# A nanobody against Lysinibacillus endoribonuclease L-PSP

## The starting interface

The starting design was a 124-residue nanobody (VHH) directed at endoribonuclease L-PSP from Lysinibacillus. Every structure and every effect on binding below was computed by prediction, not measured. Residues are numbered sequentially along each chain, without an antibody numbering scheme.

Target: MNIEAKIKQLGFDLTNYKRDGNKKFAAIITDIDTIYVSGHAAKYKNELLFPGIVGREVTVSQAKEAMVCALFNCLATVKDEIKSLDNIKSFLHIKCYVAIEDSLYNELPEISDYLTDKLYEIFEEKGTHTRTTVGVNVLPGNTAVEVEMILKILEEIE

Starting binder: DVQLVESGGGLVHPGGSLRLSCAASGRTDAKLATGWFRQAPGKDREFVAAITFLSFDTYYADSVQGRFTISRDNDKNSVYLQMNSLKPEDTAVYYCAANEDNALFTDPSEYDYWGRGTQVTVSS

Folding the sequences together gives this model.
């Protein structure tokens, strides 16, 4: 089953996770077979999903959901660039940012684990990745989470 | 406000199946976890199952694990409970409920919105 059919089978529609481009910098840069994906806030149907600080406006459960949302925001941007998610060869590195109160430091890996679990569910063995998770005071636009990634593509995308 | 309306209840023989639906209306832009509860006559309302808004994480009461499946379709603002292998002890009024914390709570007091209920009767 191709990757996009798998996503649809799981009940997700990538068109809900598309974002408008930014005029100041690129969402993606491709260097030969390596794709650098800018940080993506968690947006669902053009709105931030659960904006705020985890432990204040945002619960840990909401942050876990926002992390899955940001994963799909990244995947929607990648699909627009490479036309098919089947052209992903591997994920090299994923960095997860969480706007979170420091007293909740022990929740950070569990929040980003939601992204990791969803990635393995969709891509299976090809979803293998390195990961960094970091807590921050605030993220742009007041998103609770943000995700950036570096991945490899197949050289014969056409 | 969010309004929740259950449907799909009815009479079924033991071993049969039913599918309940919970349709949300009103402030449907709220991103809510949804749970199912049930109440038999003379008993307290008990937790059945819950599902989160987006990742579809789920939690089931031990008494229904393996027999019931909760799912959702966010394009239709609806949550479903597929009930298989029904037993007489599943007879109850089934309520859907939603919470703004988007959490898999088992305590009814943690839920902010409630439907009016739908009757499920399992008998010979």
């Amino acid at each position: 089953m191709n990757i996009e059919a798998k996503i649809k089978q799981l009940g997700f529609d990538l068109t809900n996770y598309k974002r408008d481009g930014n005029k100041k910098f690129a969402a993606i840069i491709t260097d030969i077979d390596t794709i650098y994906v800018s940080g993506h806030a968690a947006k669902y149907k053009n709105e931030l999903l659960f904006p705020g600080i985890v432990g204040r406006e945002v619960t840990v459960s909401q942050a876990k959901e926002a992390m899955v949302c940001a994963l799909f925001n990244c995947l929607a941007t990648v699909k627009d660039e490479i036309k098919s998610l089947d052209n992903i060869k591997s994920f090299l590195h994923i960095k997860c940012y969480v706007a979170i109160e420091d007293s909740l430091y022990n929740e950070l890996p569990e929040i980003s684990d939601y992204l990791t679990d969803k990635l393995y569910e969709i891509f299976e063995e090809k979803g293998t990745h390195t990961r960094t998770t970091v807590g921050v005071n605030v993220l742009p636009g007041n998103t609770a989470v943000e995700v950036e990634m570096i991945l490899k593509i197949l050289e014969e995308i056409e | 406000d969010v309004q929740l309306v259950e449907s799909g209840g009815g009479l079924v023989h033991p071993g049969g199946s039913l599918r309940l639906s919970c349709a949300a209306s009103g402030r449907t832009d709220a991103k809510l976890a949804t749970g199912w509860f049930r109440q038999a006559p003379g008993k307290d309302r008990e937790f059945v199952a819950a599902i989160t808004f987006l990742s579809f994480d789920t939690y089931y009461a031990d008494s229904v694990q393996g027999r019931f499946t909760i799912s959702r379709d966010n394009d239709k603002n609806s949550v479903y409970l597929q009930m298989n292998s029904l037993k007489p002890e599943d007879t109850a009024v089934y309520y859907c409920a939603a919470n703004e914390d988007n959490a898999l709570f088992t305590d009814p007091s943690e839920y902010d919105y409630w439907g009016r209920g739908t009757q499920v009767t399992v008998s010979s």

The binder's CDR2 lay across a target helix, with Thr52 through Ser55 hydrogen-bonding to the target's Glu65 and Asp57 reaching its Tyr114. In CDR1, Lys31 rested on target Leu49 and Phe50. CDR3 met target Thr59, Gln62, Phe50 and Glu65, and framework Asp75 formed a salt bridge with target Lys45.

A script chose the mutations. Each step was built on the best design so far, called the parent, and compared with it.

## Position 56 and CDR3

Step 1 combined F56L and F105Y. The binder's Phe56 had rested on target Gly11 and Phe12, while Phe105 had no consistent contact. With both mutations, the target was predicted to find the binder a tighter partner, and this became the parent. Leu56 kept the same neighbours, Tyr105 stayed clear of the target, and the binder's Asn102 lost its hydrogen bond to target Glu65. These contacts did not explain the gain, and neither mutation could be credited alone.

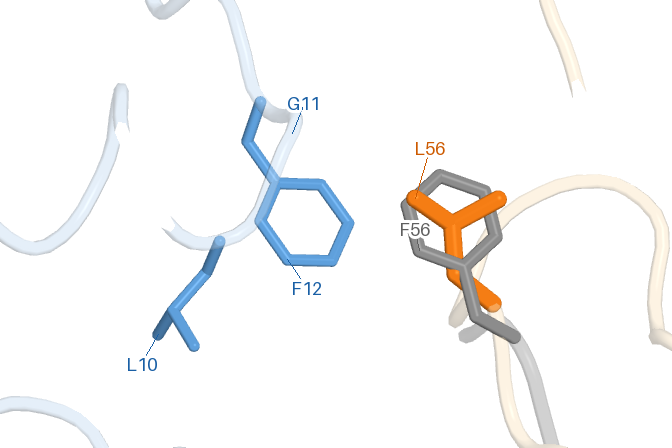
F56L beside target Leu10, Gly11 and Phe12, with the old side chain gray, the new one orange and target residues blue. Here and below, any dashes link polar atoms that lie close in one sampled model; the discussion ignores those that don't recur across predictions.

Step 2 paired L56F with A103D. The binder's Leu56 had touched target Gly11 and Phe12, and Ala103 had only grazed target Ser61. The change seemed to hurt predicted binding and was dropped. Phe56 met the same residues, Asp103 settled against Ser61, and the binder's Asn102 gained hydrogen bonds to Ser61 and Glu65. However, its Ser55 lost a backbone bond to target Lys118. The mixed exchange left the cause unclear.

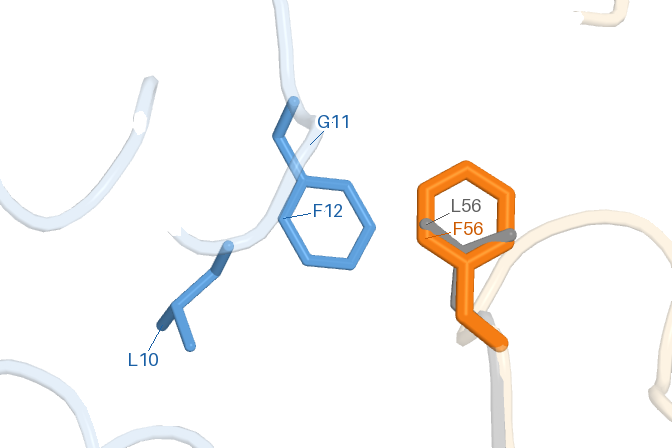
L56F beside target Leu10, Gly11 and Phe12.

## CDR2 against target Tyr44 and Glu65

Step 3 introduced F53W and L54P. The binder's Phe53 had leaned on target Tyr44, and Leu54 had nestled among target Tyr17, Tyr44, Val68 and Cys69; both backbones bonded to Glu65. What the prediction showed was far looser binding, without a reliable pose. Proline lacks a backbone NH and may have broken that bonding, though tryptophan's bulk could also have contributed.

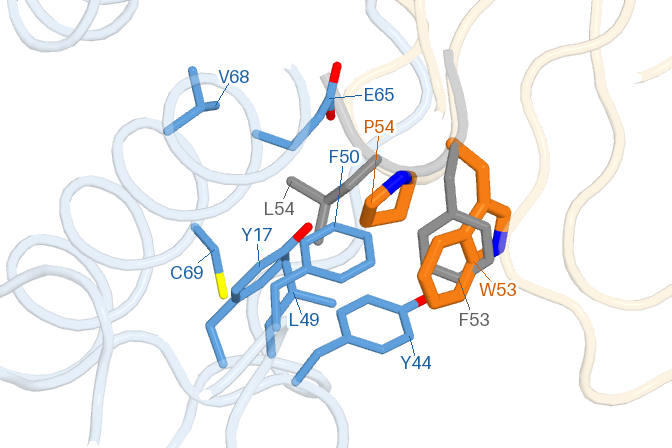
F53W and L54P with target Tyr17, Tyr44, Glu65, Val68 and Cys69.

Step 4 made L54R alone, replacing the leucine that lay between the target's two tyrosines, Val68 and Cys69. Versus the parent, it was predicted to bind far worse, and its placement was uncertain. A long, charged side chain probably suited this largely nonpolar hollow poorly, even with acidic Glu65 nearby.

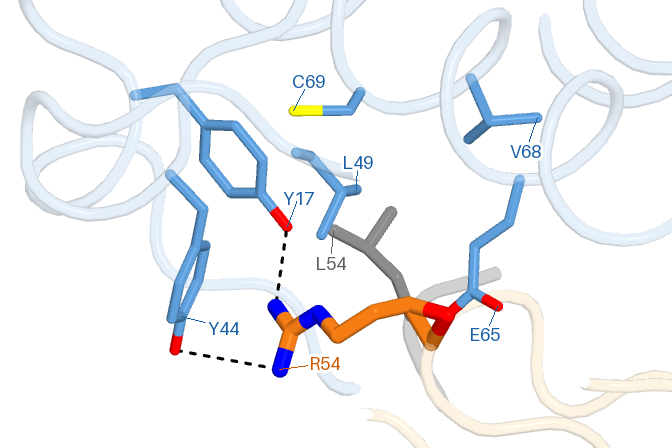
L54R with target Tyr17, Tyr44, Leu49, Glu65, Val68 and Cys69.

Step 5 combined T52D and F53D. The binder's Thr52 had hydrogen-bonded to target Glu65, and Phe53 had covered target Tyr44. The target was expected to find this a much looser partner, and no dependable complex emerged. Two new carboxylates near Glu65 plausibly brought repulsion, on top of losing the ring.

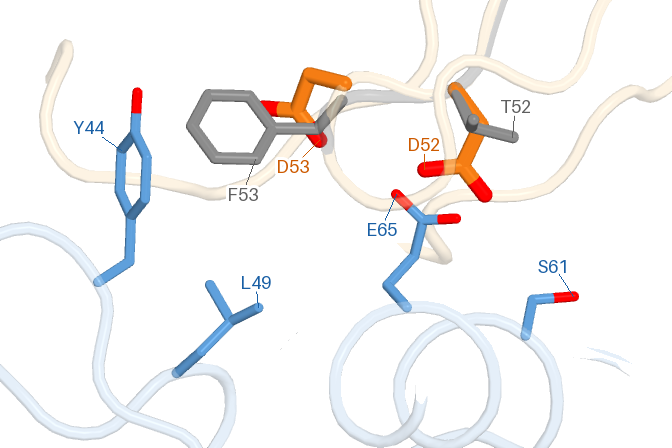
T52D and F53D, laid onto the parent's pose, near target Tyr44, Leu49, Ser61 and Glu65.

Step 6 made F53V alone, removing the ring from target Tyr44. The change seemed to hurt badly in the prediction, leaving the pose unresolved. Valine is hydrophobic but short and branched, suggesting that the site also needed reach or a flat face.

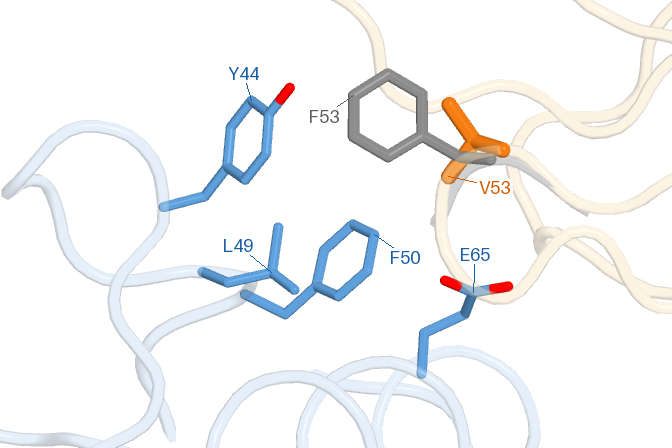
F53V with target Tyr44, Leu49, Phe50 and Glu65.

Step 7 placed L54E where leucine had met target Tyr17, Tyr44, Val68 and Cys69. The modelled result was much looser binding, with no trustworthy arrangement. Since arginine had fared similarly, burying either charge here appeared costly.

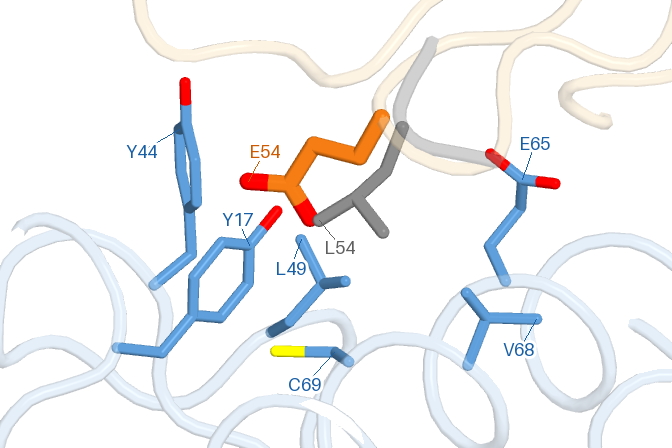
L54E, laid onto the parent's pose, among target Tyr17, Tyr44, Glu65, Val68 and Cys69.

Step 8 tried F53H, exchanging the ring on target Tyr44 for another. Against the parent, it was computed to bind far worse and could not be placed reliably. Histidine's smaller, more polar ring probably made a poor substitute on this nonpolar surface.

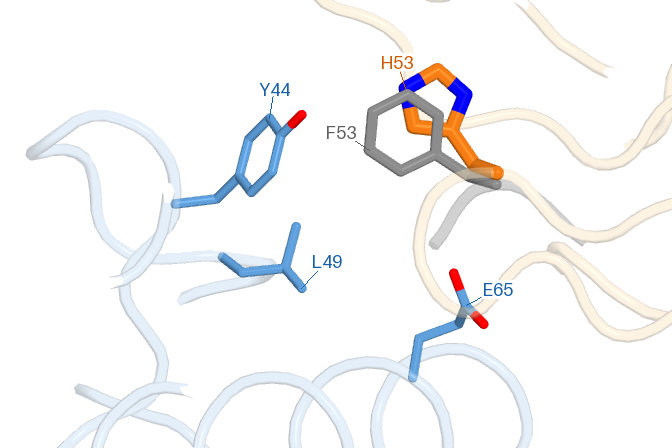
F53H with target Tyr44, Leu49 and Glu65.

Step 9 joined L54R to D101F. The binder's Leu54 had filled the hollow beside target Tyr17, while Asp101 had touched target Thr59 and bonded to it through the backbone. The target was predicted to find this a far looser partner, with no settled pose. L54R had done as much alone, so little could be learned about Phe101.

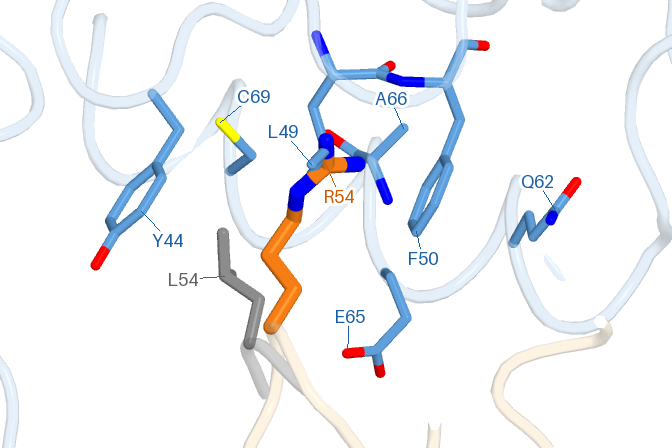
L54R, laid onto the parent's pose, near target Tyr44, Leu49, Phe50, Glu65 and Cys69.

## CDR2 along the target's helices

Step 10 made S55G. The binder's Ser55 had touched target Val68, bonded to Glu65 through side chain and backbone, and bonded to Lys118 through its backbone. The change seemed to help predicted binding and was carried forward. Gly55 kept only the backbone bond to Glu65, but the binder's Leu56 gained one too. Its Leu54 traded target Tyr17, Val68 and Cys69 for Phe12 and Glu65. Glycine permits backbone angles that other residues disfavor, which probably let the loop reseat.

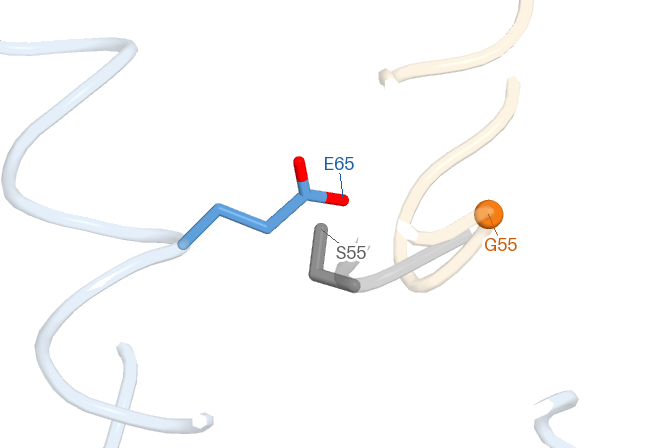
S55G beside target Glu65, with the old binder laid onto the new pose.

Step 11 introduced D57Y, where the binder's aspartate had rested on target Tyr114. The prediction showed roughly steady binding, so the parent stayed. Tyr57 touched target Val68, Tyr114 and Lys118 and hydrogen-bonded to the Tyr114 backbone, while the binder's Leu54 swapped Phe12 for Cys69. This position apparently had room for a ring, but the extra contact brought no clear benefit.

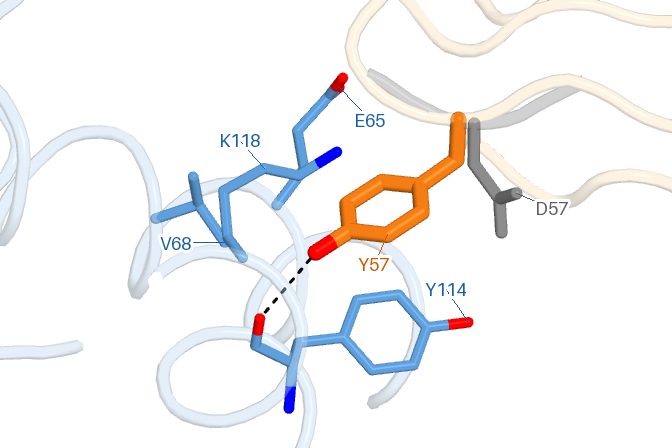
D57Y with target Glu65, Val68, Tyr114 and Lys118.

Step 12 made F53K. The binder's Phe53 now lay on target Tyr44 and Leu49, its backbone bonded to Glu65. Versus the parent, the variant was predicted to bind far worse. Lys53 kept the backbone bond but lost both packing partners. The binder's Leu56 moved from target Phe72 to Phe12 and lost its backbone bond to Lys118, and a new bond from Asp57 to target Tyr114 did not compensate. As with valine and histidine, losing the broad ring was the likely cost.

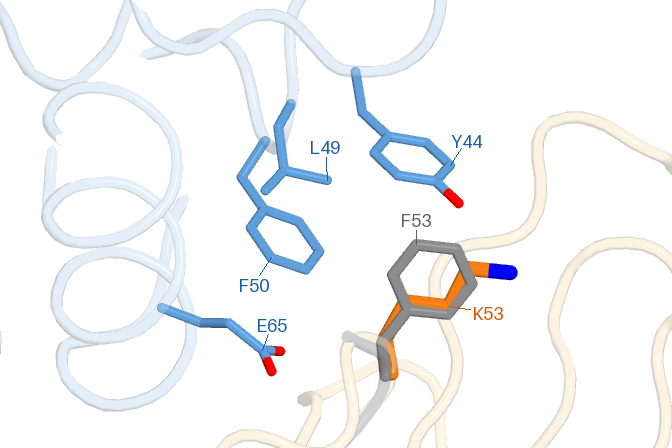
F53K with target Tyr44, Leu49, Phe50 and Glu65.

## CDR2 with the neighbouring loops

Step 13 combined F53Y, L56F, T58L and D101R. The binder's Phe53 had covered target Tyr44 and Leu49, and Leu56 had lain on target Glu65, Val68 and Phe72. Thr58 had no lasting contact, and Asp101 had met target Thr59. The target was predicted to find this a tighter partner, and it became the parent.

Tyr53 added target Phe50 but lost the backbone bond to Glu65. Phe56 spread onto target Phe12, Tyr17, Cys69 and Lys118 while keeping leucine's packing partners. Leu58 stayed clear, and Arg101 kept the Thr59 contacts. The binder's Leu54 regained Tyr17 and Cys69 in place of Phe12, and Asp57 bonded to Tyr114, while Asn74 and Asn102 lost hydrogen bonds to target Tyr44 and Glu65, respectively. Broader aromatic packing was a plausible reason, although no mutation was isolated. Unlike in step 2, Phe56 followed Gly55, which may have let its ring reach the helix.

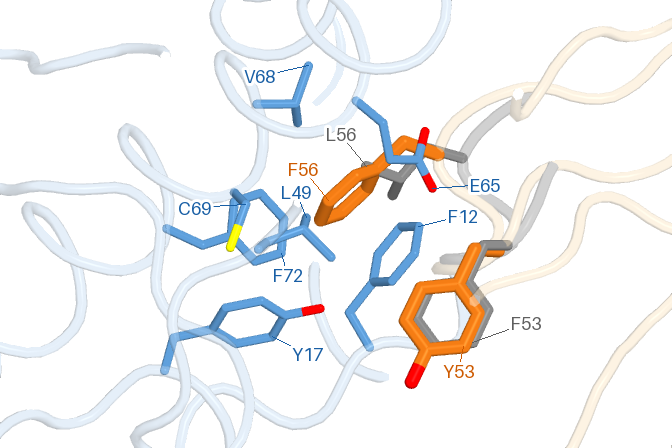
L56F and F53Y with target Phe12, Tyr17, Leu49, Glu65, Val68, Cys69 and Phe72.

Step 14 brought K31L, T52Y, L54R and N102Y. The binder's Lys31 had touched target Leu49 and Phe50, Thr52 had bonded to Glu65, and Leu54 had met Tyr17, Tyr44, Leu49, Glu65 and Cys69. Asn102 had lain against target Phe50, Gln62 and Glu65, bonding to the Ser61 backbone. The set seemed to hurt predicted binding severely, and no credible pose remained. Arg54 was the likeliest cause, given step 4, though the new tyrosines may have added crowding.

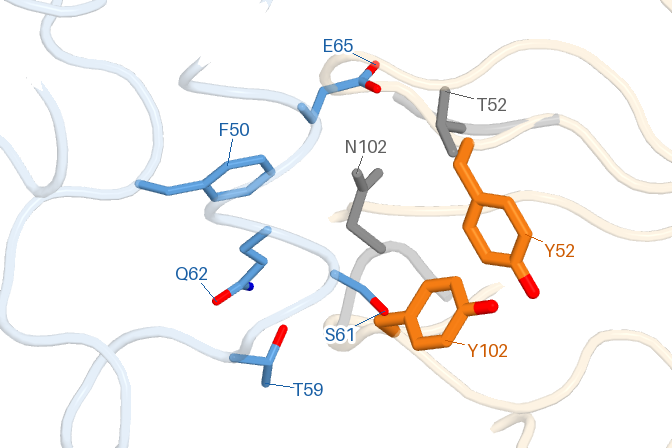
N102Y and T52Y, laid onto the parent's pose, near target Phe50, Thr59, Ser61, Gln62 and Glu65.

Step 15 combined L54D, G55D, D57L and N102K. The binder's Leu54 and Gly55 had bonded to target Glu65 through their backbones, Asp57 to target Tyr114, and Asn102 to target Ser61. The computed outcome was far looser binding, with an uncertain pose. Adjacent aspartates beside Glu65, one replacing the nonpolar leucine, were probably unfavorable, but the effects could not be separated.

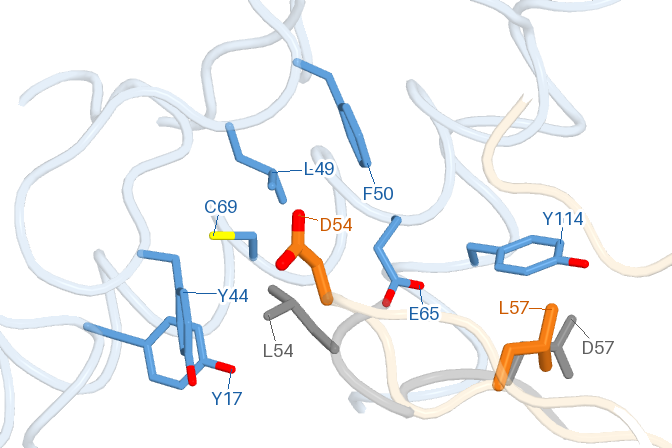
L54D and D57L, laid onto the parent's pose, with target Tyr17, Tyr44, Glu65, Cys69 and Tyr114.

Step 16 made Y53F, L54A, G55L and D57T. The binder's Tyr53 had covered target Tyr44, Leu49 and Phe50, Leu54 had filled the adjacent hollow, Gly55 had bonded to Glu65, and Asp57 to Tyr114. Versus the parent, this was predicted to bind far worse and lacked a convincing pose. Phe53 had served in earlier parents, so suspicion fell more on alanine underfilling the hollow or Leu55 crowding the turn.

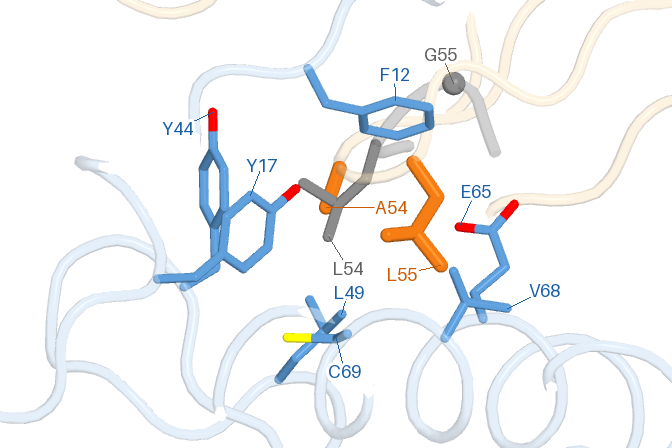
L54A and G55L with target Phe12, Tyr17, Tyr44, Glu65, Val68 and Cys69.

Step 17 introduced L54D, G55P, F56R and R101E. The binder's Leu54 and Gly55 had held target Glu65, Phe56 had spanned the patch from target Phe12 to Phe72, and Arg101 had touched target Thr59. The target was expected to find this a much looser partner, and the prediction settled on no pose. Charging two nonpolar anchors and stiffening the turn between them could each have contributed.

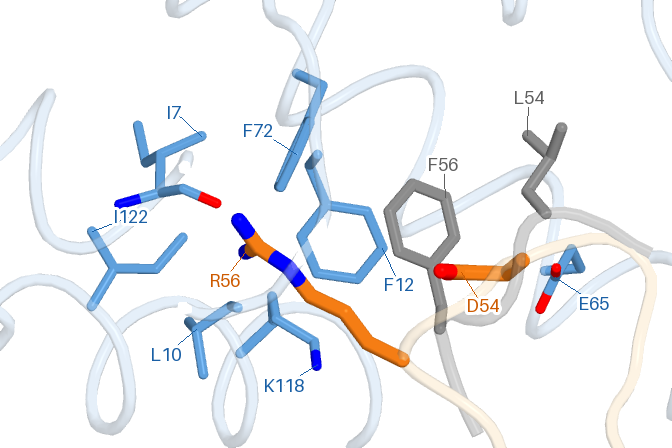
F56R and L54D, laid onto the parent's pose, near target Phe12, Glu65, Phe72 and Lys118.

## What the target wants from a binder

The best design came from step 13. It carried F53Y, S55G, T58L, D101R and F105Y, with Phe56 restored, and was predicted to bind far better than the start, through a confidently modelled interface.

Final binder: DVQLVESGGGLVHPGGSLRLSCAASGRTDAKLATGWFRQAPGKDREFVAAITYLGFDLYYADSVQGRFTISRDNDKNSVYLQMNSLKPEDTAVYYCAANERNALYTDPSEYDYWGRGTQVTVSS

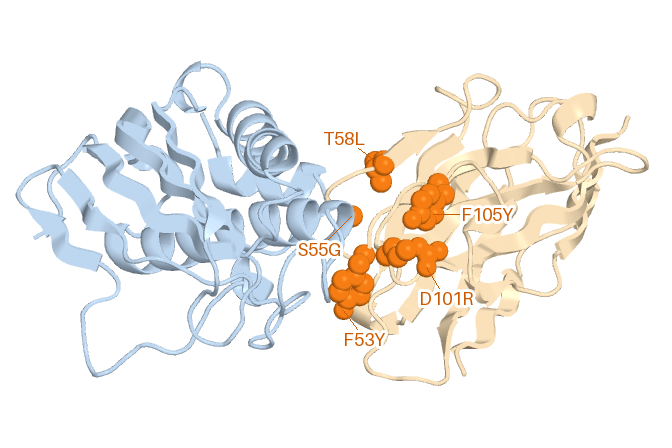
The whole final complex, with the target pale blue, the binder pale orange and side chains that differ from the start as orange spheres.

The predictions favored an interface carried by binder positions 53 to 56. Position 53 suited phenylalanine or tyrosine against target Tyr44 and Leu49. Position 54 suited leucine among target Tyr17, Tyr44 and Cys69, and every design that replaced it fared far worse. Glycine was preferred to serine at 55, and the best design followed it with Phe56 on the nonpolar patch around target Phe12, Val68 and Phe72. Target Glu65 was held by the binder's Thr52 and the loop backbone.

Position 57 accepted aspartate or tyrosine, while the individual value of Leu58, Arg101 and Tyr105 remained unknown. The predictions argued against charge at 53 or 54 and against smaller side chains at 53. Less directly, since these came only in combinations, they also disfavored proline in the turn and added acids beside target Glu65.